The site considered here on bacterial ribosome-binding factor A poses a problem of mixed chemistry. A helical stretch exposes aliphatic and aromatic side chains interspersed with acidic ones, while the neighbouring strands are polar and charged. A binder must cover the greasy surface without leaving the polar groups unsatisfied. All structures and outcomes below are model predictions, plausible but untested by experiment.

The target sequence is: MLDYKRTDRIGALMQREISDILQRQIKDPRVGFCTVTHVEVSNDLRHAKVRVSIMGDENQRQNSMAGLKNAAGFIRREIGQRLSLRYTPEIRFIRDKSVDYILTVDKLLKEIETEYGKGARVKKLY

The starting design, a 68-residue minibinder, is: PESPEEELERVVAEMKRERSKMRRARRRNQRVAPGSRAHRRIERRLERHMRVNARQIDRLERVLARLQ

Modelled complex:
């Protein structure tokens, strides 16, 4: 039986490796800019929830989620190899919607500061 | 009546406050055991903040359209 500290460590390792796989090995054009924000591994190590923040509009986010779902098997196999796990958790991607909103607000506020802080009229938002 | 510039300032201030609330709730949730009652309560609070934020974004877009 694993305690919560071991599952947290495995989650942190998986977050690092999944982030690298998404950056370097995923070629699906549906998958846009994604950031892995957290990985929660179940106590029995059979399941992992991978929270991701996805930049873009809702269509781009839905396309990215579909691409990630399609790649989940490949990502799981890569994780098993990289971490030398006896059993690699099944991977499920979940949107981290609160991070998506925070990043959207950050971007909008920066754009407003750039456009109105310089006196320029905004013709296009985003 | 409120000008578009005054409405922009008000919406921006409200969005900054909501962002701070979401950041604080996320930090608290990171210290709480997943699946606990406390974790679920904070998740519901985050959902409320996200609904407020979505309305604020819609309002911001309308105000910016008036400024064009």
């Amino acid at each position: 039986m694993l305690d919560y500290k071991r599952t947290d460590r495995i989650g942190a390792l998986m977050q690092r490796e999944i982030s690298d796989i998404l950056q370097r090995q995923i070629k699906d054009p549906r998958v846009g800019f994604c950031t892995v924000t957290h990985v929660e591994v179940s106590n029995d190590l059979r399941h992992a929830k991978v929270r991701v923040s996805i930049m873009g509009d809702e269509n781009q986010r839905q396309n990215s989620m579909a691409g990630l779902k399609n790649a989940a098997g490949f990502i799981r196999r890569e994780i098993g190899q990289r971490l030398s796990l006896r059993y690699t958790p099944e991977i499920r991607f979940i949107r981290d919607k609160s991070v998506d909103y925070i990043l959207t607000v950050d971007k909008l506020l920066k754009e407003i500061e750039t456009e109105y802080g310089k006196g320029a009229r905004v013709k296009k938002l985003y | 009546p409120e000008s578009p510039e005054e409405e922009l300032e008000r919406v921006v201030a409200e969005m900054k406050r909501e962002r701070s609330k979401m950041r604080r709730a996320r930090r608290r949730n990171q210290r709480v055991a997943p699946g606990s009652r406390a974790h679920r309560r904070i998740e519901r609070r985050l959902e409320r903040h996200m609904r407020v934020n979505a309305r604020q974004i819609d309002r911001l877009e309308r105000v910016l359209a008036r400024l064009q």

Its first helix lays V12 and M15 against target L109 and V105, and forms salt bridges from R19 and R23 to target D106 and from R26 to target D96. Its second helix surrounds target Y101 with M50, N53, A54 and I57. Each candidate is compared with the baseline, the best design up to that point. Residues belong to the binder unless marked as the target's.

## Candidate 1

With R19K and I57L, the design ranks far worse and has no reliable pose. In the baseline, R19 lies across target I102 and V105 while pairing with D106, and I57 touches target Y101 and L108, all on one helix. Lysine keeps the charge but lacks the flat guanidinium group, and leucine moves the branch point. Shape may therefore matter at either position.

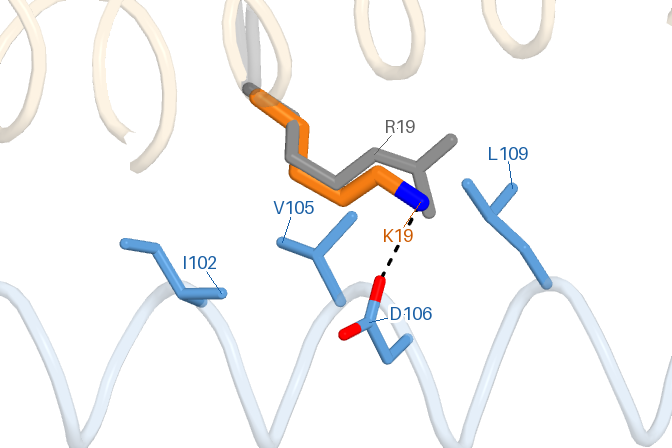
R19K near target I102, V105, D106 and L109, with the old side chain gray, the new one orange and target residues blue. Dashes in these pictures mark polar contacts in a single prediction; the text counts only contacts that most of the models share.

## Candidate 2

The predicted effect of V12M and L60D is strongly negative, leaving no trustworthy complex. V12, in the first helix, rests on target L109, and L60, in the second, on target L108 and I112. Placing a carboxylate against these hydrocarbons is the likelier cause, although the longer methionine may contribute.

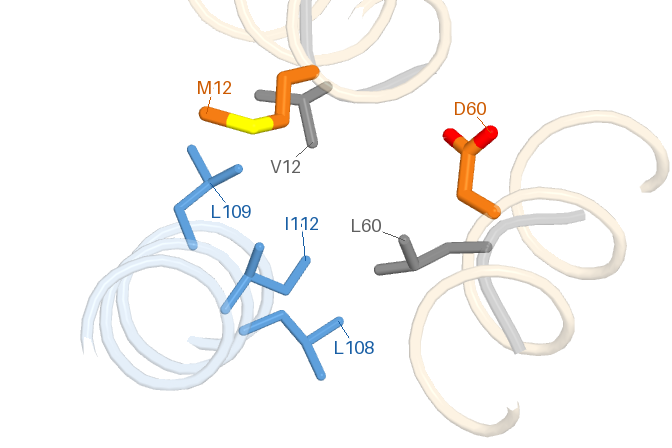
L60D and V12M laid onto the earlier design's pose, beside target L108, L109 and I112.

## Candidate 3

R26Y, N53E and L67I leave the ranking essentially unchanged, and the baseline stays. Tyrosine gives up the salt bridge to target D96 and the hydrogen bond to target S98, but hydrogen-bonds to D96 and still touches V99. E53 adds target V105 to its contact with Y101, and the near-terminal I67 grazes target Y116. Gains and losses may cancel.

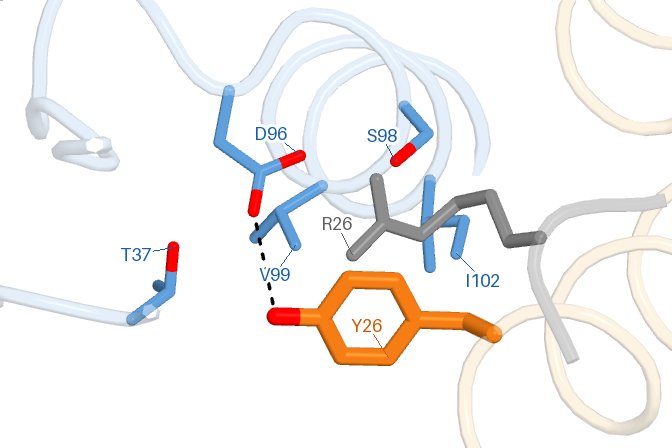
R26Y beside target D96, S98 and V99.

## Candidate 4

The candidate carrying N29H and A33R outperforms the baseline in silico and replaces it. Neither original residue has a lasting contact with the target. Now R33, in the loop between the helices, reaches target Y4, and H29 brushes target E40. Elsewhere, Q30 meets target H38 and V12 meets target I112. The longer side chains appear to extend the interface, though their separate contributions are unknown.

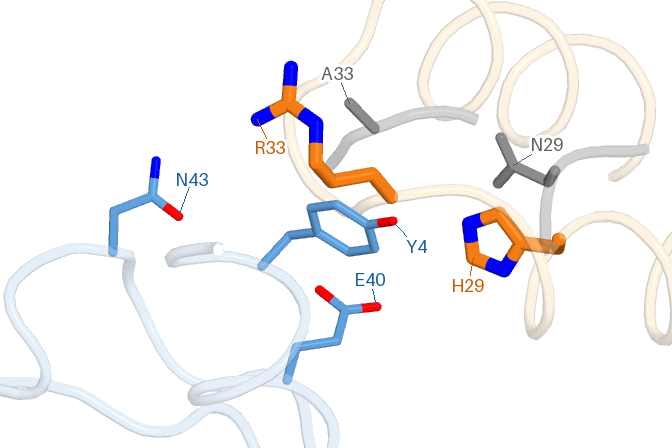
A33R and N29H near target Y4, E40 and N43.

## Candidate 5

R26L with R59Q is markedly inferior by the score. Leucine keeps a contact with target V99 but cannot make arginine's polar bonds to target D96 and S98. Q30 also leaves target H38, and K16 leaves target L109. Position 59 stays off the interface, so the uncompensated loss at 26 is the more plausible explanation.

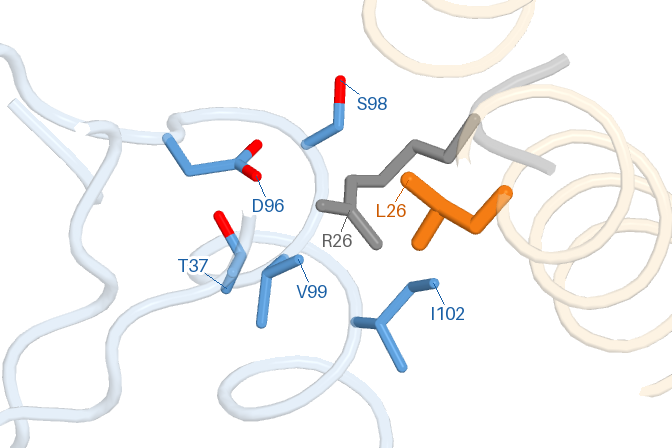
R26L beside target D96, S98 and V99.

## Candidate 6

Together, L8Q, R26E and E43V are predicted to weaken binding severely, and no dependable pose emerges. Glutamine makes the contact with target Y116 more polar, glutamate puts a negative charge where arginine pairs with target D96, and valine removes a salt bridge to target R51. Any of these could outweigh relieving the repulsion between E43 and target E40.

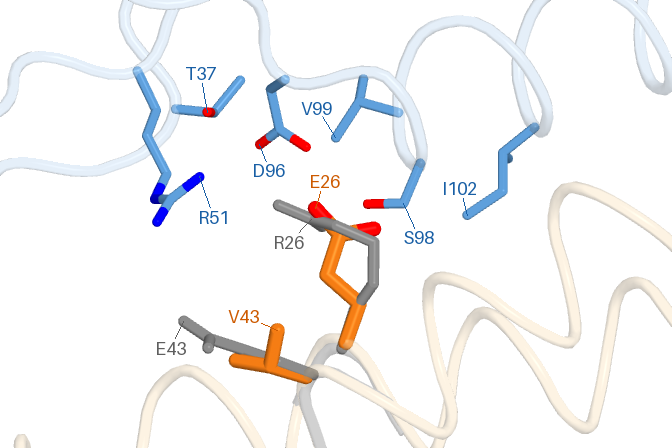
R26E and E43V laid onto the earlier design's pose, near target R51, D96 and S98.

## Candidate 7

Introducing Q30E and H39S makes the design rank worse. Position 30, late in the first helix, loses its contact with target H38, and the shorter S39 loses histidine's slight touch on target E40. An added acid may be poorly suited to a region that includes target E40 and D96.

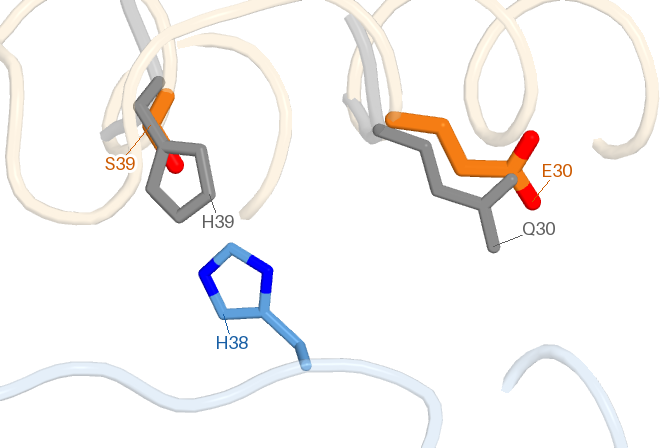
Q30E and H39S near target H38, with the old binder laid onto the new pose.

## Candidate 8

With H39Y, A54I and I57W, the candidate underperforms badly in silico and lacks a credible pose. Position 39 is peripheral, whereas A54 and I57 already sit against target Y101, with I57 also touching target L108. Enlarging both probably crowds the meeting of the helices.

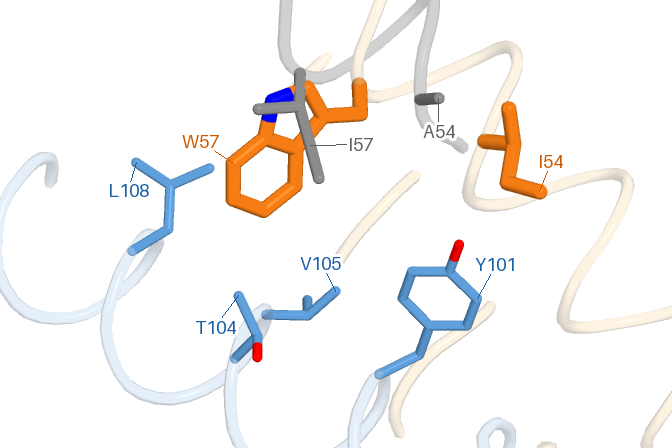
I57W and A54I beside target Y101, T104, V105 and L108.

## Candidate 9

Q30L and L46N have a negative predicted effect. Leucine keeps the contact with target H38, but the polar N46 loses a light touch on target S98. R26 also exchanges its hydrogen bond to target S98 for one to target T37, and K16 leaves target L109. Poorer coverage of target S98 may account for the decline.

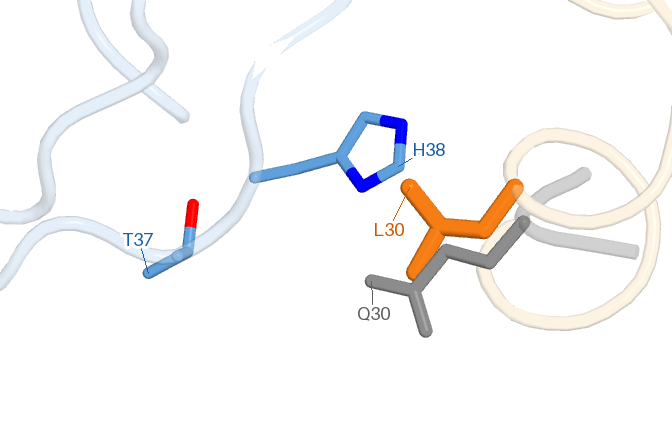
Q30L beside target T37 and H38.

## Candidate 10

The combination of E18T, R26P and M50E ranks far worse, with no well-defined pose. E18 has no regular target partner, while M50 covers target K97, S98 and Y101. Proline removes the bonds to target D96 and S98 and is likely to distort the first helix, so the result says little about the other substitutions.

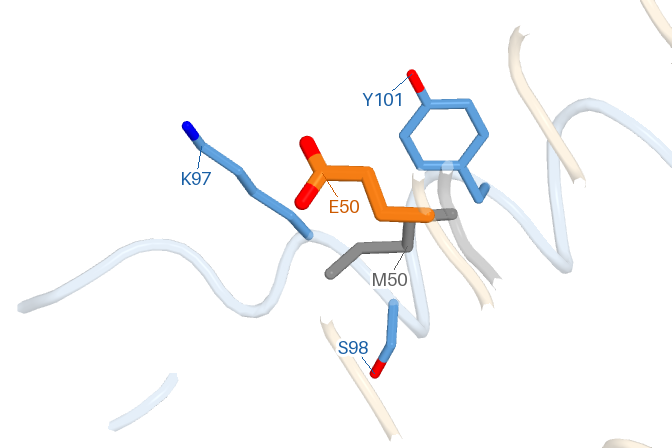
M50E laid onto the earlier design's pose, beside target K97, S98 and Y101.

## Candidate 11

R26Q, R33A and I57F are predicted to weaken binding greatly, and the binder's placement becomes uncertain. Glutamine cannot form the salt bridge to target D96, alanine is probably too short to reach target Y4, and phenylalanine adds bulk near target Y101 and L108. The damage cannot be apportioned among them.

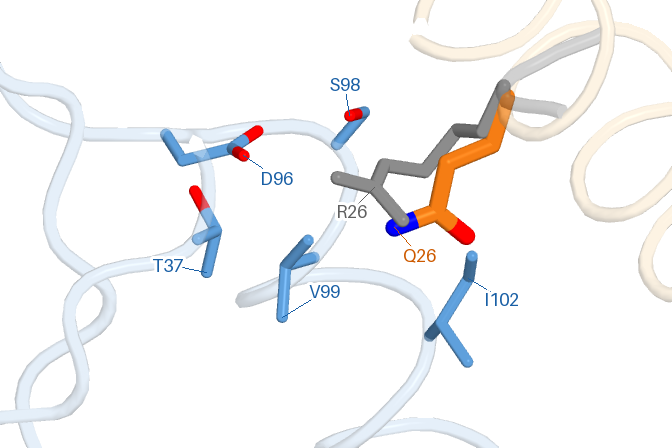
R26Q laid onto the earlier design's pose, near target D96, S98 and V99.

## Candidate 12

The pair R26L and Q30R is superior by the score and becomes the baseline. L26 again loses the polar bonds, only skimming target S98, V99 and I102. One helical turn away, however, R30 hydrogen-bonds to the backbone of target T37 and lies against target H38. Since R26L also occurs in candidate 5, the contrast suggests that R30 compensates by supplying a new anchor and restoring positive charge, although the absence of R59Q may also matter.

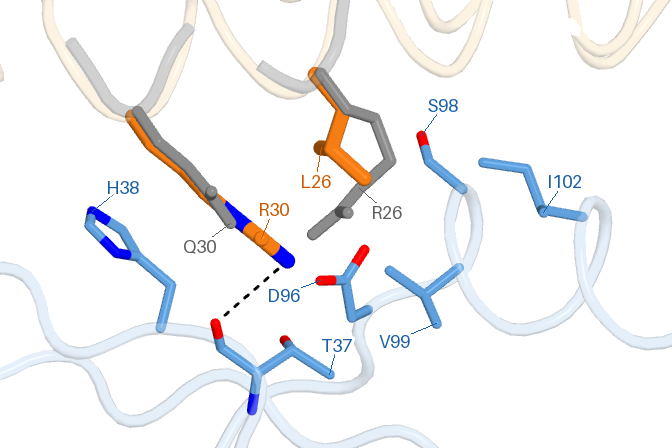
R26L and Q30R near target T37, H38, D96, S98 and V99.

## Candidate 13

With M50Q and I57F, the design underperforms in silico. Glutamine gains a hydrogen bond to target S98 and stays on target Y101, but loses methionine's contact with target K97. Phenylalanine spreads from target L108 onto T104 and V105. The added contacts do not explain the decline, which may reflect the loss at target K97 or a poor fit of the ring.

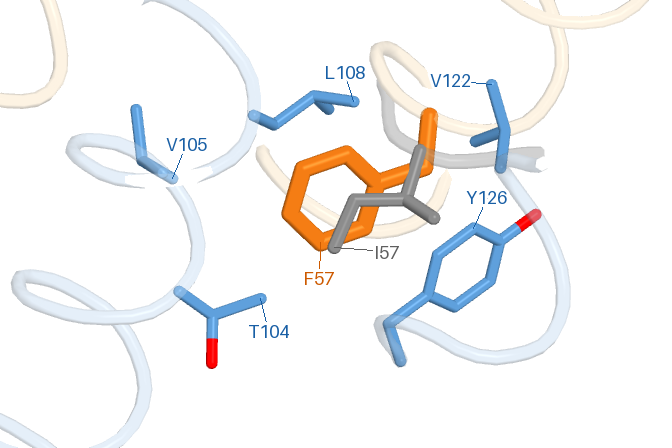
I57F beside target T104, V105 and L108.

## Candidate 14

R30Y combined with M50Q is inferior by the score. Tyrosine touches target T37 and H38 and hydrogen-bonds to target D96, but forfeits arginine's charge and its backbone hydrogen bond. Q50 again bonds to target S98 while leaving target K97. Its presence here and in candidate 13 casts suspicion on it without isolating it.

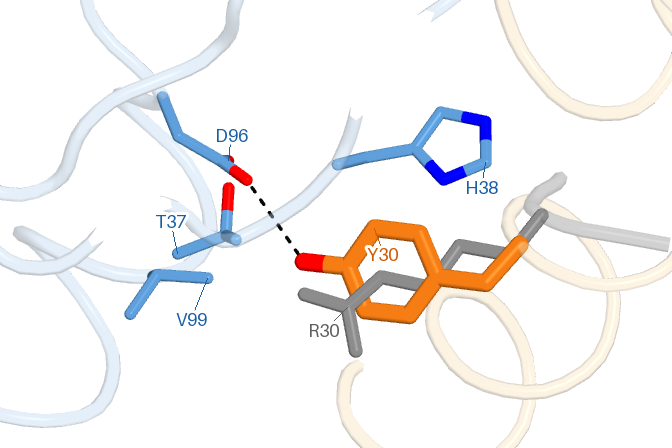
R30Y beside target T37, H38 and D96.

## Candidate 15

The predicted effect of L8F and P34A is sharply negative, with no convincing pose. In the baseline, L8 fits against target I112 and Y116, and the loop residue P34 against target Y4 and E40. A rigid ring may overfill the former site, while losing proline may loosen the loop.

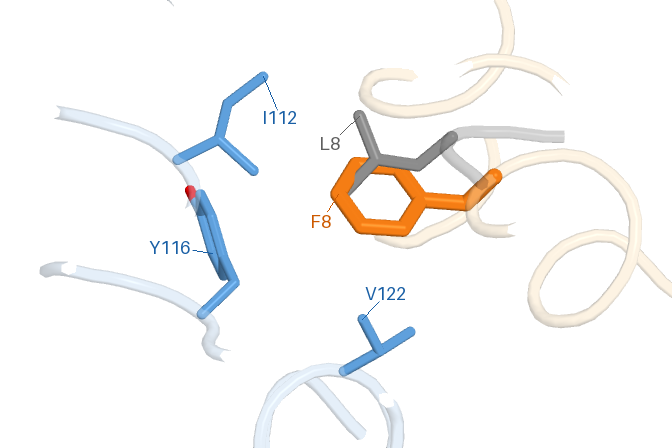
L8F near target I112, Y116 and V122.

## Candidate 16

Substituting R30E and R33A makes the design rank much worse, again without a reliable complex. Glutamate cannot donate arginine's hydrogen bond to the backbone of target T37, and alanine is unlikely to keep the light contact with target Y4. The loss of positive charge near target D96 and E40 plausibly adds to the cost.

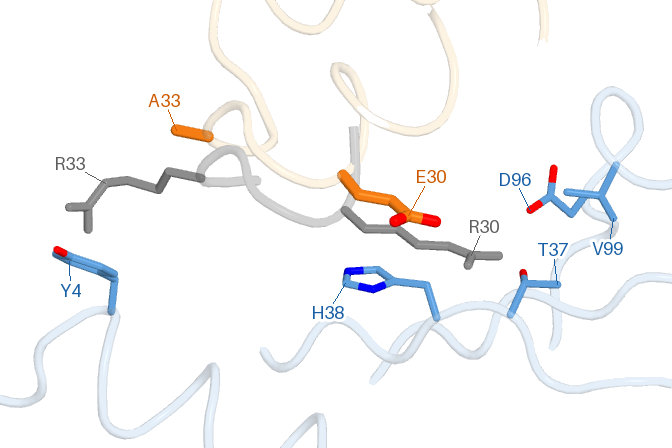
R30E and R33A near target Y4, T37, H38 and D96.

## Candidate 17

S20G, M22L and M50E are predicted to strengthen binding, and all are carried forward. Position 20 remains off the interface, and L22 keeps methionine's contacts with target S98 and I102. E50 still covers target K97, S98 and Y101, and adds hydrogen bonds to the side chain and backbone of S98. Meanwhile L8 and V12 leave target I112. The new bonds are the most evident gain, though no candidate tests M50E alone. Its presence here also suggests that candidate 10 suffers from its other substitutions.

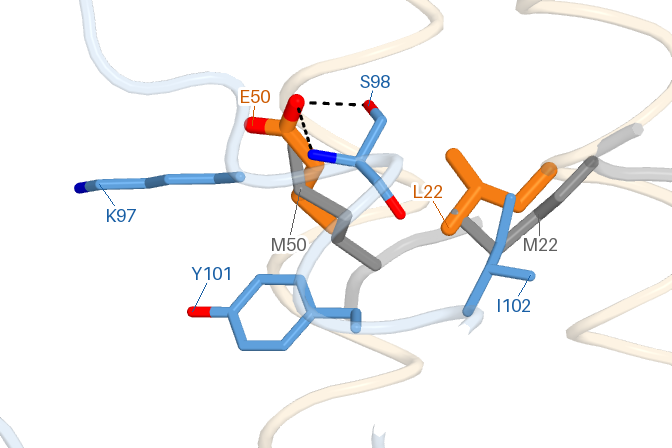
M50E and M22L beside target K97, S98, Y101 and I102.

## The resulting design

Candidate 17 is the best design overall and ranks far better than the start, with a confidently predicted interface. It carries S20G, M22L, R26L, N29H, Q30R, A33R and M50E. In this complex R30 forms a salt bridge with target D96, the role first held by R26, despite lying near the like-charged target R51.

Its sequence is: PESPEEELERVVAEMKRERGKLRRALRRHRRVRPGSRAHRRIERRLERHERVNARQIDRLERVLARLQ

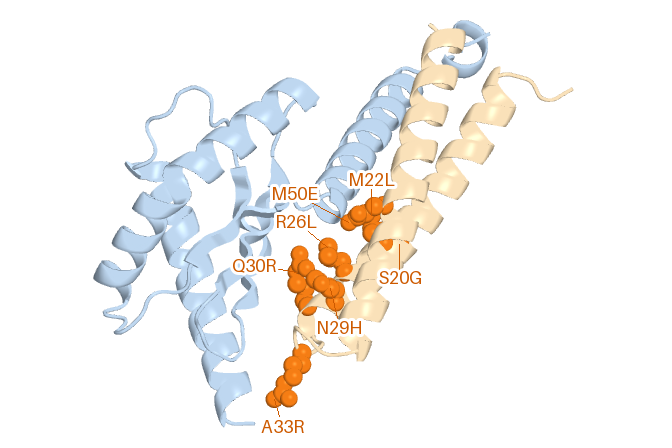
The whole final complex, with the target pale blue, the binder pale orange and side chains that differ from the start as orange spheres.

## What the target asks of a binder

Along the target helix, the predictions favor hydrophobic side chains of moderate size: L8, V12, M15, I57, L60 and L64 against target V105, L108, L109, I112 and Y116, with a small A54 beside target Y101. They also favor polar anchors around this core. R19 and R23 pair with target D96's acidic neighbour along the site, D106, while E43 pairs with target R51 and E50 hydrogen-bonds to target S98. Near the binder's loop, arginine is favored at 30, facing target H38 and D96, and at 33, facing target Y4, alongside P34. Leucine at 26 appears in a favored design only when R30 accompanies it.

Candidates rank worse when they carry aromatic rings at 8 or 57, aspartate at 60, glutamate at 26 or 30, proline at 26, alanine at 33 or 34 in place of arginine or proline, or glutamine at 50. Even the conservative pair R19K and I57L is disfavored. Because every candidate combines substitutions, these cautions apply most firmly to the combinations examined.